The target is a DUF4326 domain-containing protein from Acinetobacter, possibly just one domain of it.

Target sequence: MSNVLVFLPQEFNCYSKIARKLTRITSFFSNFKLSCPHDPHSLLKQYFAQNTNCTDLIICEEWKNLEYTHVVIFDDGEVFSEEVSFFQKNKIPLRVIPIKITRVINIHHHPKFKNIKKSEEYEYIGRGSIWGNPYAMNGAEQESREEVINKFKYDFDKDILMKAKREDVYHLAGKRLGCFCKPHDCHGDIIAHFLNEWDDGL

The starting binder is a nanobody: EVQLQASGGGLVQAGGSLRLSCAASRSLSDFEFMGWYRQAPGKQRELVASINSDGDTYYPDSVKGRFAISRDNAENTVYLQMNSLKPEDTAVYYCNTVTNELEDFWGQGTQVTVSS

Modelled complex:
């Protein structure tokens, strides 16, 4: 009886990639169970509902107590290093699927990025950048944070940003997006959410 | 080119208050970030308060609830109100700005000394 334990980063939200990878990994099983410590975007619930070969889904934070036979880790290189080491030490069948996770950060918590506009791992997205939100909370209209973010989202979704084409956004995939607004919501969350839903086809 | 003039430091008894000022040579609307750092002898410079162009403020846990940053756009000045001061707050305090183009500018330090 195969029981596949799946680890997902909180930010990962691409159903088509999960479904493709899980179906390929489980292609030789006639039936199998899925287990996970958490399923933050209900991706595994969706997979279970749409795939009759998956006979059960078990969500359990105490995953070490489960009788799993195989492990799949969707890994960005940052979140699951302890879990990877644990399964390797115990010689459990392990598949690590590399993924890109885009995250918005406050530059104050990451001084190595101060005064850098972009690099392989980082890009500034605040005012003055091509990704900046032109809508201001303290403008003449006194708009709320939600309102200015929603206006940015509209421009992003319609590919009418002032300084950037949305097709160029894919160069941001997997980067840290720098601003001075976190922990408050900002327009960078729109970009990160889009990229973390994006299926890169790999 | 940005010039920052910091003032308001001094000697104060523990539990006391001080208000620091940082006058900028340009409109505060040119800055994505305005903040106060401090550096005690033998320690690294650390951020103690910031305010961004949208008015979002940030404070580390060591000063949260005791320090308040504010700005006066008409006077191009940023303030740090420091209350309930402790001897551990003794340091040179620096104001800093980052422009919308990520240019980084520092004022000269002002000494704050808190006696027990």

The site consists largely of loops and helices. It offers positive charges (Lys114, Arg127, Arg145) alongside rings and nonpolar side chains (His108, Tyr124, Met137, Phe180). Every structure and binding outcome here comes from prediction, and none is measured.

Numbering is sequential along each chain, not an antibody scheme. Residues named here up to 104 belong to the binder, and those from 106 onward to the target. Each candidate is made from the reference, the best design so far, and compared with it.

## Candidate 1

Q: Does mutating aspartate 54 to serine, aspartate 56 to phenylalanine and leucine 102 to lysine impair predicted binding?

A: Yes, and the candidate is dropped. It has no reliable pose. In the reference, the CDR2 aspartates form salt bridges with target Arg127 and Arg145, while Leu102 in CDR3 rests against Lys117 and Tyr124. Removing both acids and adding a positive charge may suit this basic surface poorly.

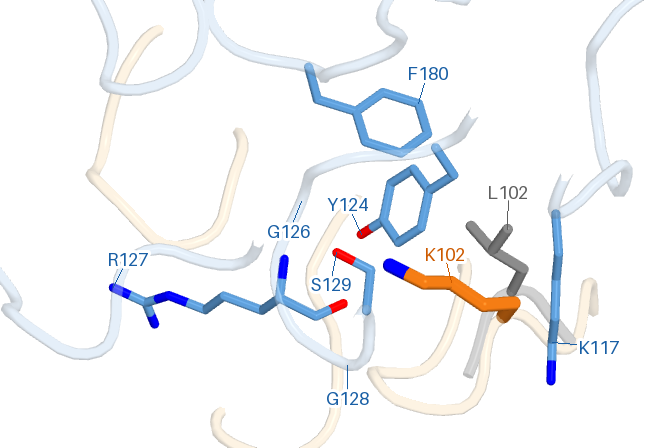
Leucine 102 to lysine, overlaid on the earlier pose near Lys117 and Tyr124, with the old side chain gray, the new orange and target residues blue. In every panel, a dashed line is a polar contact in that particular model; some don't hold up in repeat predictions, and the text doesn't count them.

## Candidate 2

Q: Do glutamate 32 to glutamine, glycine 55 to serine and asparagine 100 to arginine give the target a stronger predicted partner?

A: No, a weaker one, with no dependable pose. Glu32 in CDR1 and Asn100 in CDR3 both contact target Arg127 in the reference, while Gly55 only grazes Asn138. Charge repulsion near Arg127 is plausible, though no single mutation can be blamed.

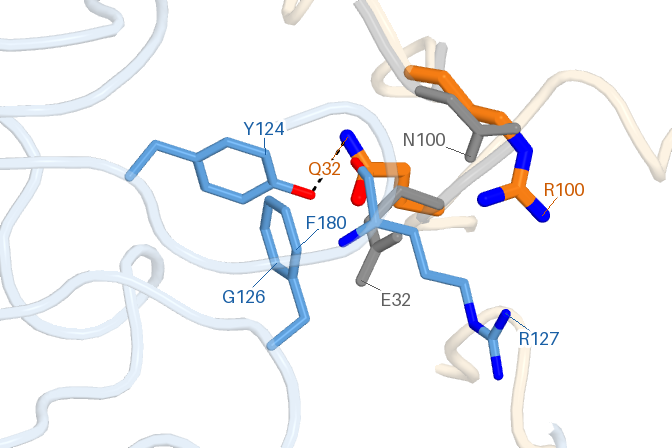
Glutamate 32 to glutamine and asparagine 100 to arginine, with Arg127 and Phe180.

## Candidate 3

Q: What would you expect from phenylalanine 33 to valine, tyrosine 58 to valine and valine 98 to glycine?

A: Expect weaker binding, likely. The model cannot place this candidate with confidence. The reference's Phe33 lies against target His108 and Phe180, Tyr58 against His109, and Val98 just reaches Lys114. Shrinking all three may remove too much contact surface.

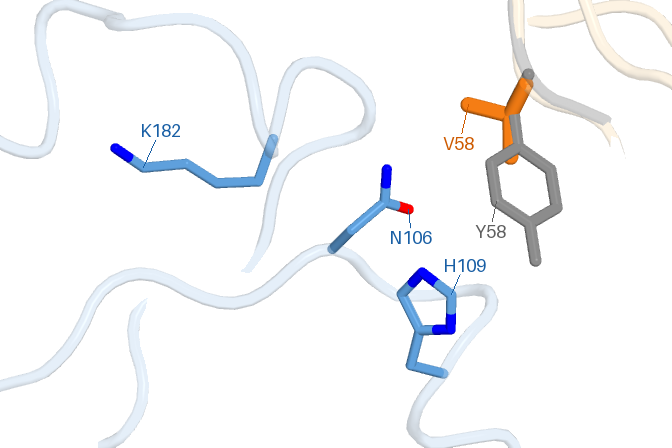
Tyrosine 58 to valine, overlaid on the earlier pose near Asn106 and His109.

## Candidate 4

Q: Is predicted binding impaired by aspartate 56 to isoleucine, asparagine 100 to arginine and leucine 102 to lysine?

A: Yes, and no trustworthy pose emerges. Isoleucine cannot replace Asp56's salt bridge to target Arg145. The new positive charges also occupy positions that face Arg127 and Lys117 in the reference, where repulsion seems likely.

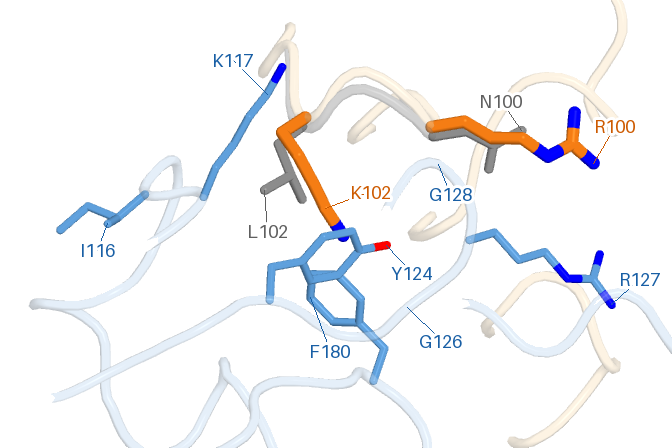
Leucine 102 to lysine and asparagine 100 to arginine, overlaid on the earlier pose near Lys117 and Arg127.

## Candidate 5

Q: Do glutamate 32 to valine, asparagine 100 to arginine and leucine 102 to lysine make a stronger partner in the model?

A: No, a weaker one, again without a settled pose. Valine lacks the group Glu32 uses to hydrogen-bond with target Arg127's backbone. Every candidate so far that adds positive charge to CDR3 fares worse, although each carries other mutations too.

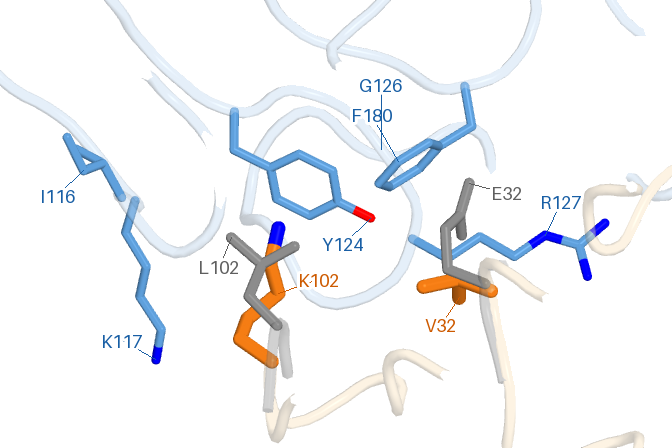
Leucine 102 to lysine and glutamate 32 to valine, overlaid on the earlier pose near Lys117 and Arg127.

## Candidate 6

Q: What would you expect from valine 98 to isoleucine?

A: Expect roughly unchanged binding. The longer CDR3 side chain turns a glancing touch on target Lys114 into packing, but Asp54 loses its backbone hydrogen bond to Asn138. The two may offset each other, and the starting design remains the reference.

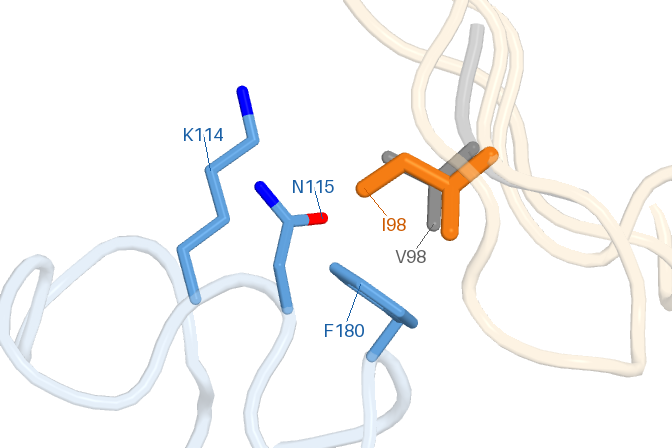
Valine 98 to isoleucine, with Lys114, Asn115 and Phe180.

## Candidate 7

Q: Does glutamate 32 to aspartate impair modelled binding?

A: No; it is left about intact. The shorter acid still touches target Phe180 and hydrogen-bonds to Tyr124 instead of Arg127's backbone, while Asn100 slips off Arg127. Either acid seems acceptable, and Glu32 stays.

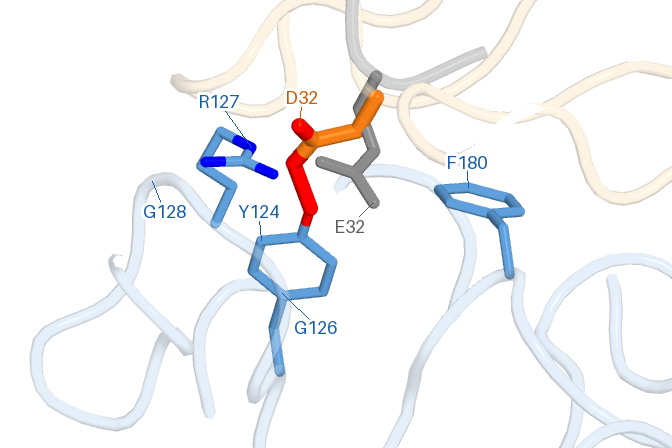
Glutamate 32 to aspartate, with Tyr124, Arg127 and Phe180.

## Candidate 8

Q: Could you check whether aspartate 54 to methionine gives the target a stronger predicted partner?

A: Yes, a stronger partner, and the new reference. Position 54 gives up its salt bridge to target Arg127 and its backbone bond to Asn138, and now packs against Met137 and Arg145. Elsewhere, Asn100 gains backbone hydrogen bonds to Tyr124 and Gly128, Val98 meets Phe180, and Tyr58 leaves His109. A long, flexible, nonpolar side chain apparently serves better here than the charge pair.

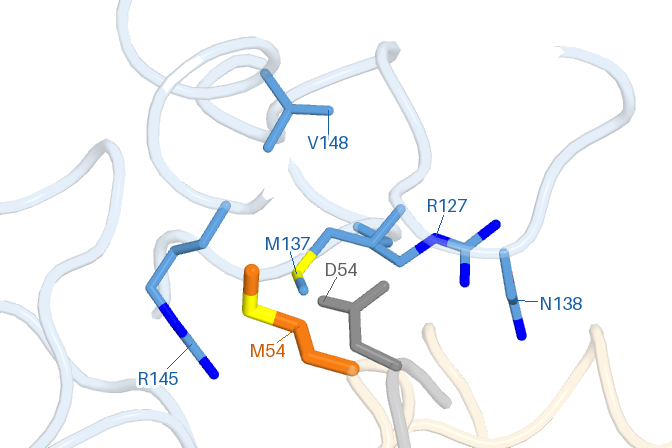
Aspartate 54 to methionine, with Arg127, Met137 and Arg145.

## Candidate 9

Q: What would you expect from phenylalanine 33 to tyrosine, serine 53 to methionine and tyrosine 58 to threonine?

A: Expect stronger binding, probably; this becomes the reference. Tyr33 touches both target His108 and Phe180, whereas Phe33 in the previous reference reaches only Phe180. Met53 keeps serine's contact with Arg127 and extends to Ala136. Thr58 makes no lasting contact, but the tyrosine it replaces only brushes His108. Broader packing may explain the gain, though the mutations are not separated.

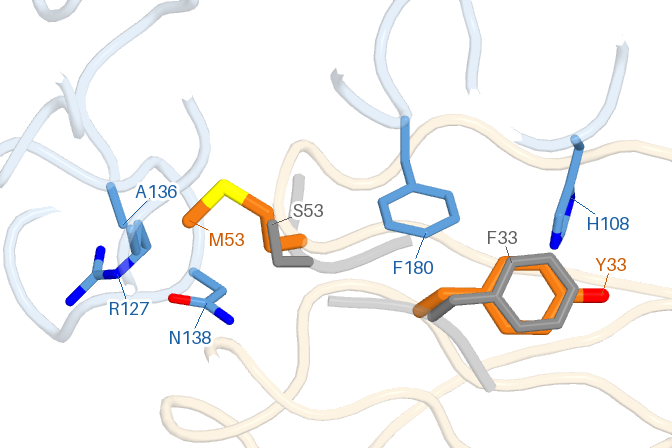
Serine 53 to methionine and phenylalanine 33 to tyrosine, with His108, Ala136 and Phe180.

## Candidate 10

Q: Does methionine 54 to isoleucine impair predicted binding?

A: Yes, severely, so methionine stays. In the current reference, Met54 reaches target Arg145 and Val148, while isoleucine touches only Met137. Being nonpolar is evidently not enough: the position seems to need the reach of an unbranched chain.

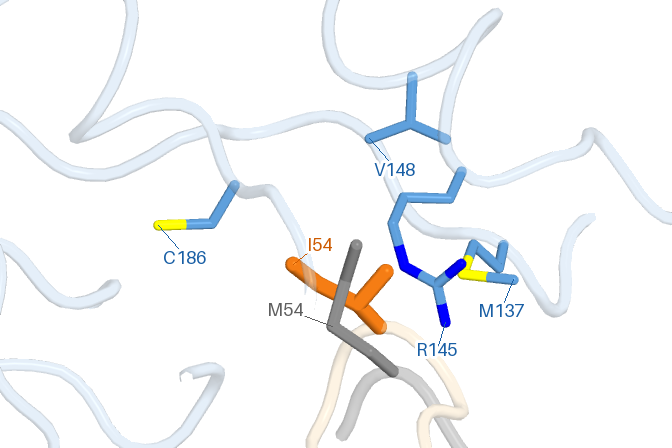
Methionine 54 to isoleucine, with Met137, Arg145 and Val148.

## Candidate 11

Q: Do methionine 53 to alanine, aspartate 56 to glutamine and valine 98 to isoleucine make a stronger predicted partner?

A: No, a weaker one. Ala53 no longer reaches target Ala136. Gln56 trades the Arg145 salt bridge for a hydrogen bond to Asp185's backbone, and Met54 also loses Arg145. Ile98 touches Phe180 just as valine does. New backbone bonds from Met54 and Thr57 apparently do not compensate for the losses.

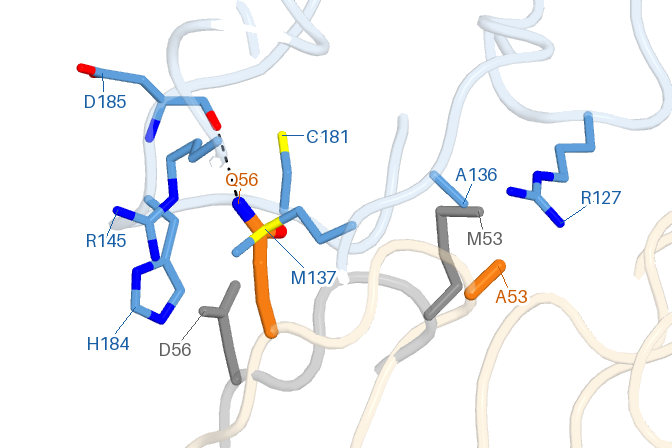
Aspartate 56 to glutamine and methionine 53 to alanine, with Ala136, Arg145 and Asp185.

## Candidate 12

Q: What would you expect from leucine 28 to isoleucine, leucine 102 to isoleucine and aspartate 104 to glutamate?

A: Expect much the same binding, so the reference stands. Position 28 loses only a faint touch on target Asn138. Ile102 keeps Tyr124 but exchanges Lys117 and Phe180 for Asn115, and Asn100 loses contacts. Glu104 preserves the Lys114 salt bridge and adds packing there, perhaps balancing these losses.

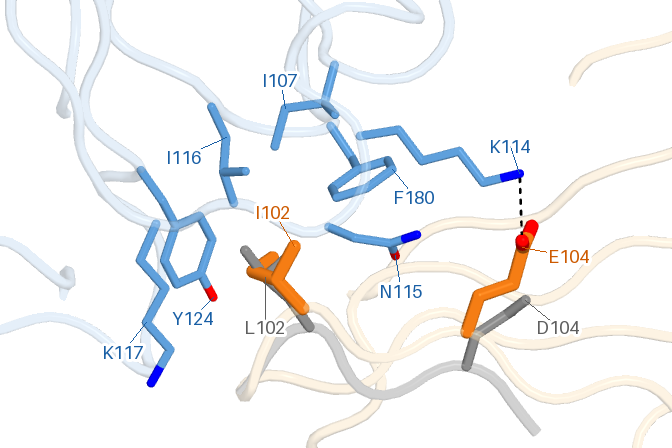
Leucine 102 to isoleucine and aspartate 104 to glutamate, with Lys114, Lys117 and Tyr124.

## Candidate 13

Q: Do tyrosine 33 to aspartate, threonine 99 to serine and asparagine 100 to aspartate impair modelled binding?

A: No, they improve it, and all three are carried forward. Asp33 still touches target His108 and Phe180 and adds a hydrogen bond to His108. Position 99 loses a marginal contact with Tyr124. Asp100 keeps its backbone bond to Gly128 but leaves Tyr124 and Arg127, while Glu32 gains a salt bridge to Arg127. Extra negative charge plausibly suits this basic site.

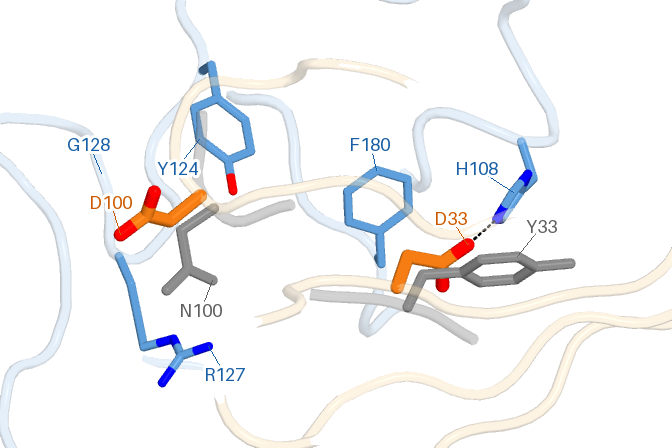
Asparagine 100 to aspartate and tyrosine 33 to aspartate, with His108, Arg127 and Gly128.

## Candidate 14

Q: Do aspartate 33 to tyrosine, glutamate 101 to aspartate and leucine 102 to isoleucine give a stronger predicted partner?

A: No, a weaker one. Tyr33 keeps the packing but lacks the hydrogen bond to target His108. Asp101 maintains the salt bridge to Lys117. Ile102 loses both the packing on Lys117 and the backbone bond to Asn115. Either position 33 or 102 could account for the decline.

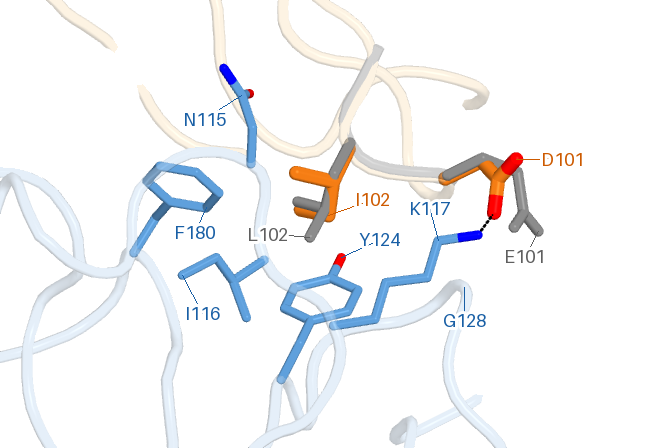
Leucine 102 to isoleucine and glutamate 101 to aspartate, with Asn115, Lys117 and Tyr124.

## Candidate 15

Q: What would you expect from serine 29 to phenylalanine, aspartate 30 to serine and aspartate 33 to tyrosine?

A: Expect roughly unchanged binding; the reference is kept. Phe29 in CDR1 retains the backbone bond to target Arg127 and lays its ring on Gly139, while position 30 skims Arg127 as before. The added packing may be offset by losing position 33's hydrogen bond to His108 and Glu32's salt bridge to Arg127.

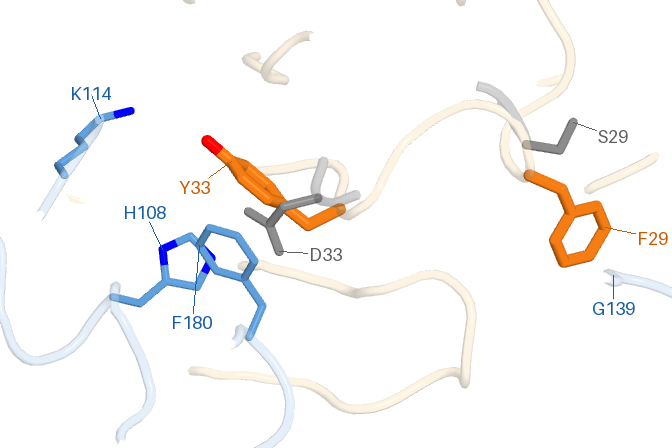
Aspartate 33 to tyrosine and serine 29 to phenylalanine, with His108, Gly139 and Phe180.

## Candidate 16

Q: Is predicted binding impaired by serine 29 to phenylalanine, aspartate 33 to tyrosine and glutamate 101 to aspartate?

A: No, it improves, making this the reference. Phe29 covers target Gly139, Tyr33 packs against His108 and Phe180, and Asp101 still pairs with Lys117. Arg127 changes partners, gaining a backbone bond from Asp30 and a salt bridge from Asp100 as the bonds from residues 29 and 31 and Glu32's salt bridge go. Compared with candidate 15, keeping Asp30, shortening residue 101, or both may make the difference.

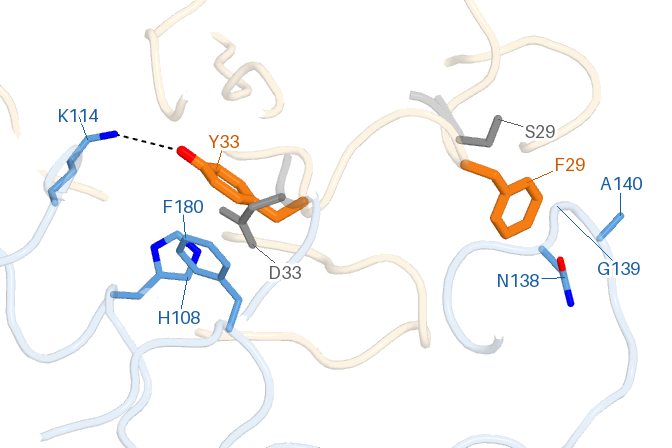
Aspartate 33 to tyrosine and serine 29 to phenylalanine, with His108, Gly139 and Phe180.

## Candidate 17

Q: Does leucine 102 to isoleucine alone give the target a stronger predicted partner?

A: No, a far weaker one. The pose shifts, and Ile102 lies against target Arg145, away from leucine's partners Asn115, Lys117 and Tyr124. Branching next to the backbone may fit that spot poorly. Candidate 12 tolerates the same mutation alongside others, so its cost appears to depend on the surrounding sequence.

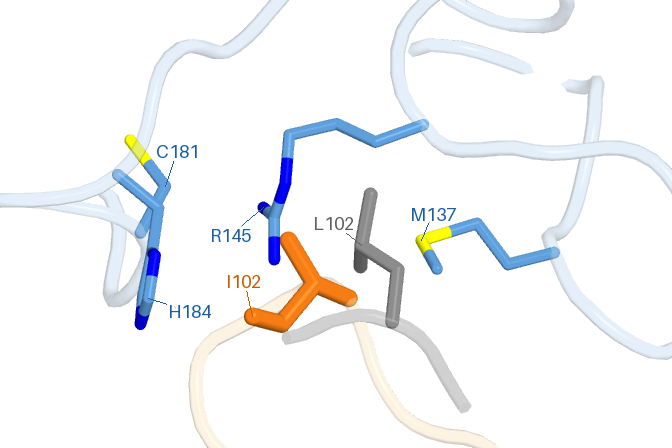
Leucine 102 to isoleucine, with the old binder overlaid on the new pose near Arg145 and His184.

## The best design and what the target wants

Candidate 16 is the best overall, combining the surviving mutations from candidates 8, 9, 13 and 16. It is predicted to bind far better than the starting design, with a confidently modelled interface.

Its sequence: EVQLQASGGGLVQAGGSLRLSCAASRSLFDFEYMGWYRQAPGKQRELVASINMMGDTTYPDSVKGRFAISRDNAENTVYLQMNSLKPEDTAVYYCNTVSDDLEDFWGQGTQVTVSS

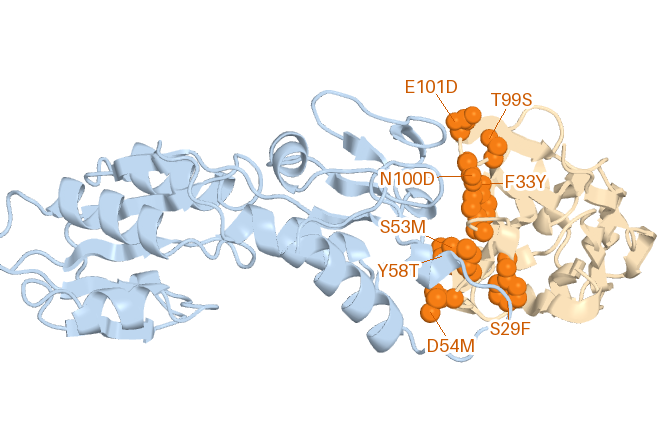
The whole final complex, with the target pale blue, the binder pale orange and side chains that differ from the start as orange spheres.

The predictions favor acids facing the target's positive charges: binder Asp56 with Arg145, Asp100 with Arg127, Asp101 with Lys117 and Asp104 with Lys114. An acid also suits position 32, beside Arg127 and Phe180.

Between these charges, they favor well-fitted packing. The clearest cases are Met54, reaching target Arg145 and Val148, and Leu102, against Asn115, Lys117 and Tyr124. Met53 on Met137, Phe29 on Gly139 and Tyr33 on His108 and Phe180 contribute contacts but are never tested singly, and aspartate also serves at 33. Thr58, initially without a steady contact, ends up hydrogen-bonded to Asn106.

They argue against isoleucine at 54 and, in this design, at 102. Less certainly, since these mutations come only in groups, they disfavor positive charge at 100 or 102, removing the acid at 32 or 56, and shrinking several packing residues at once.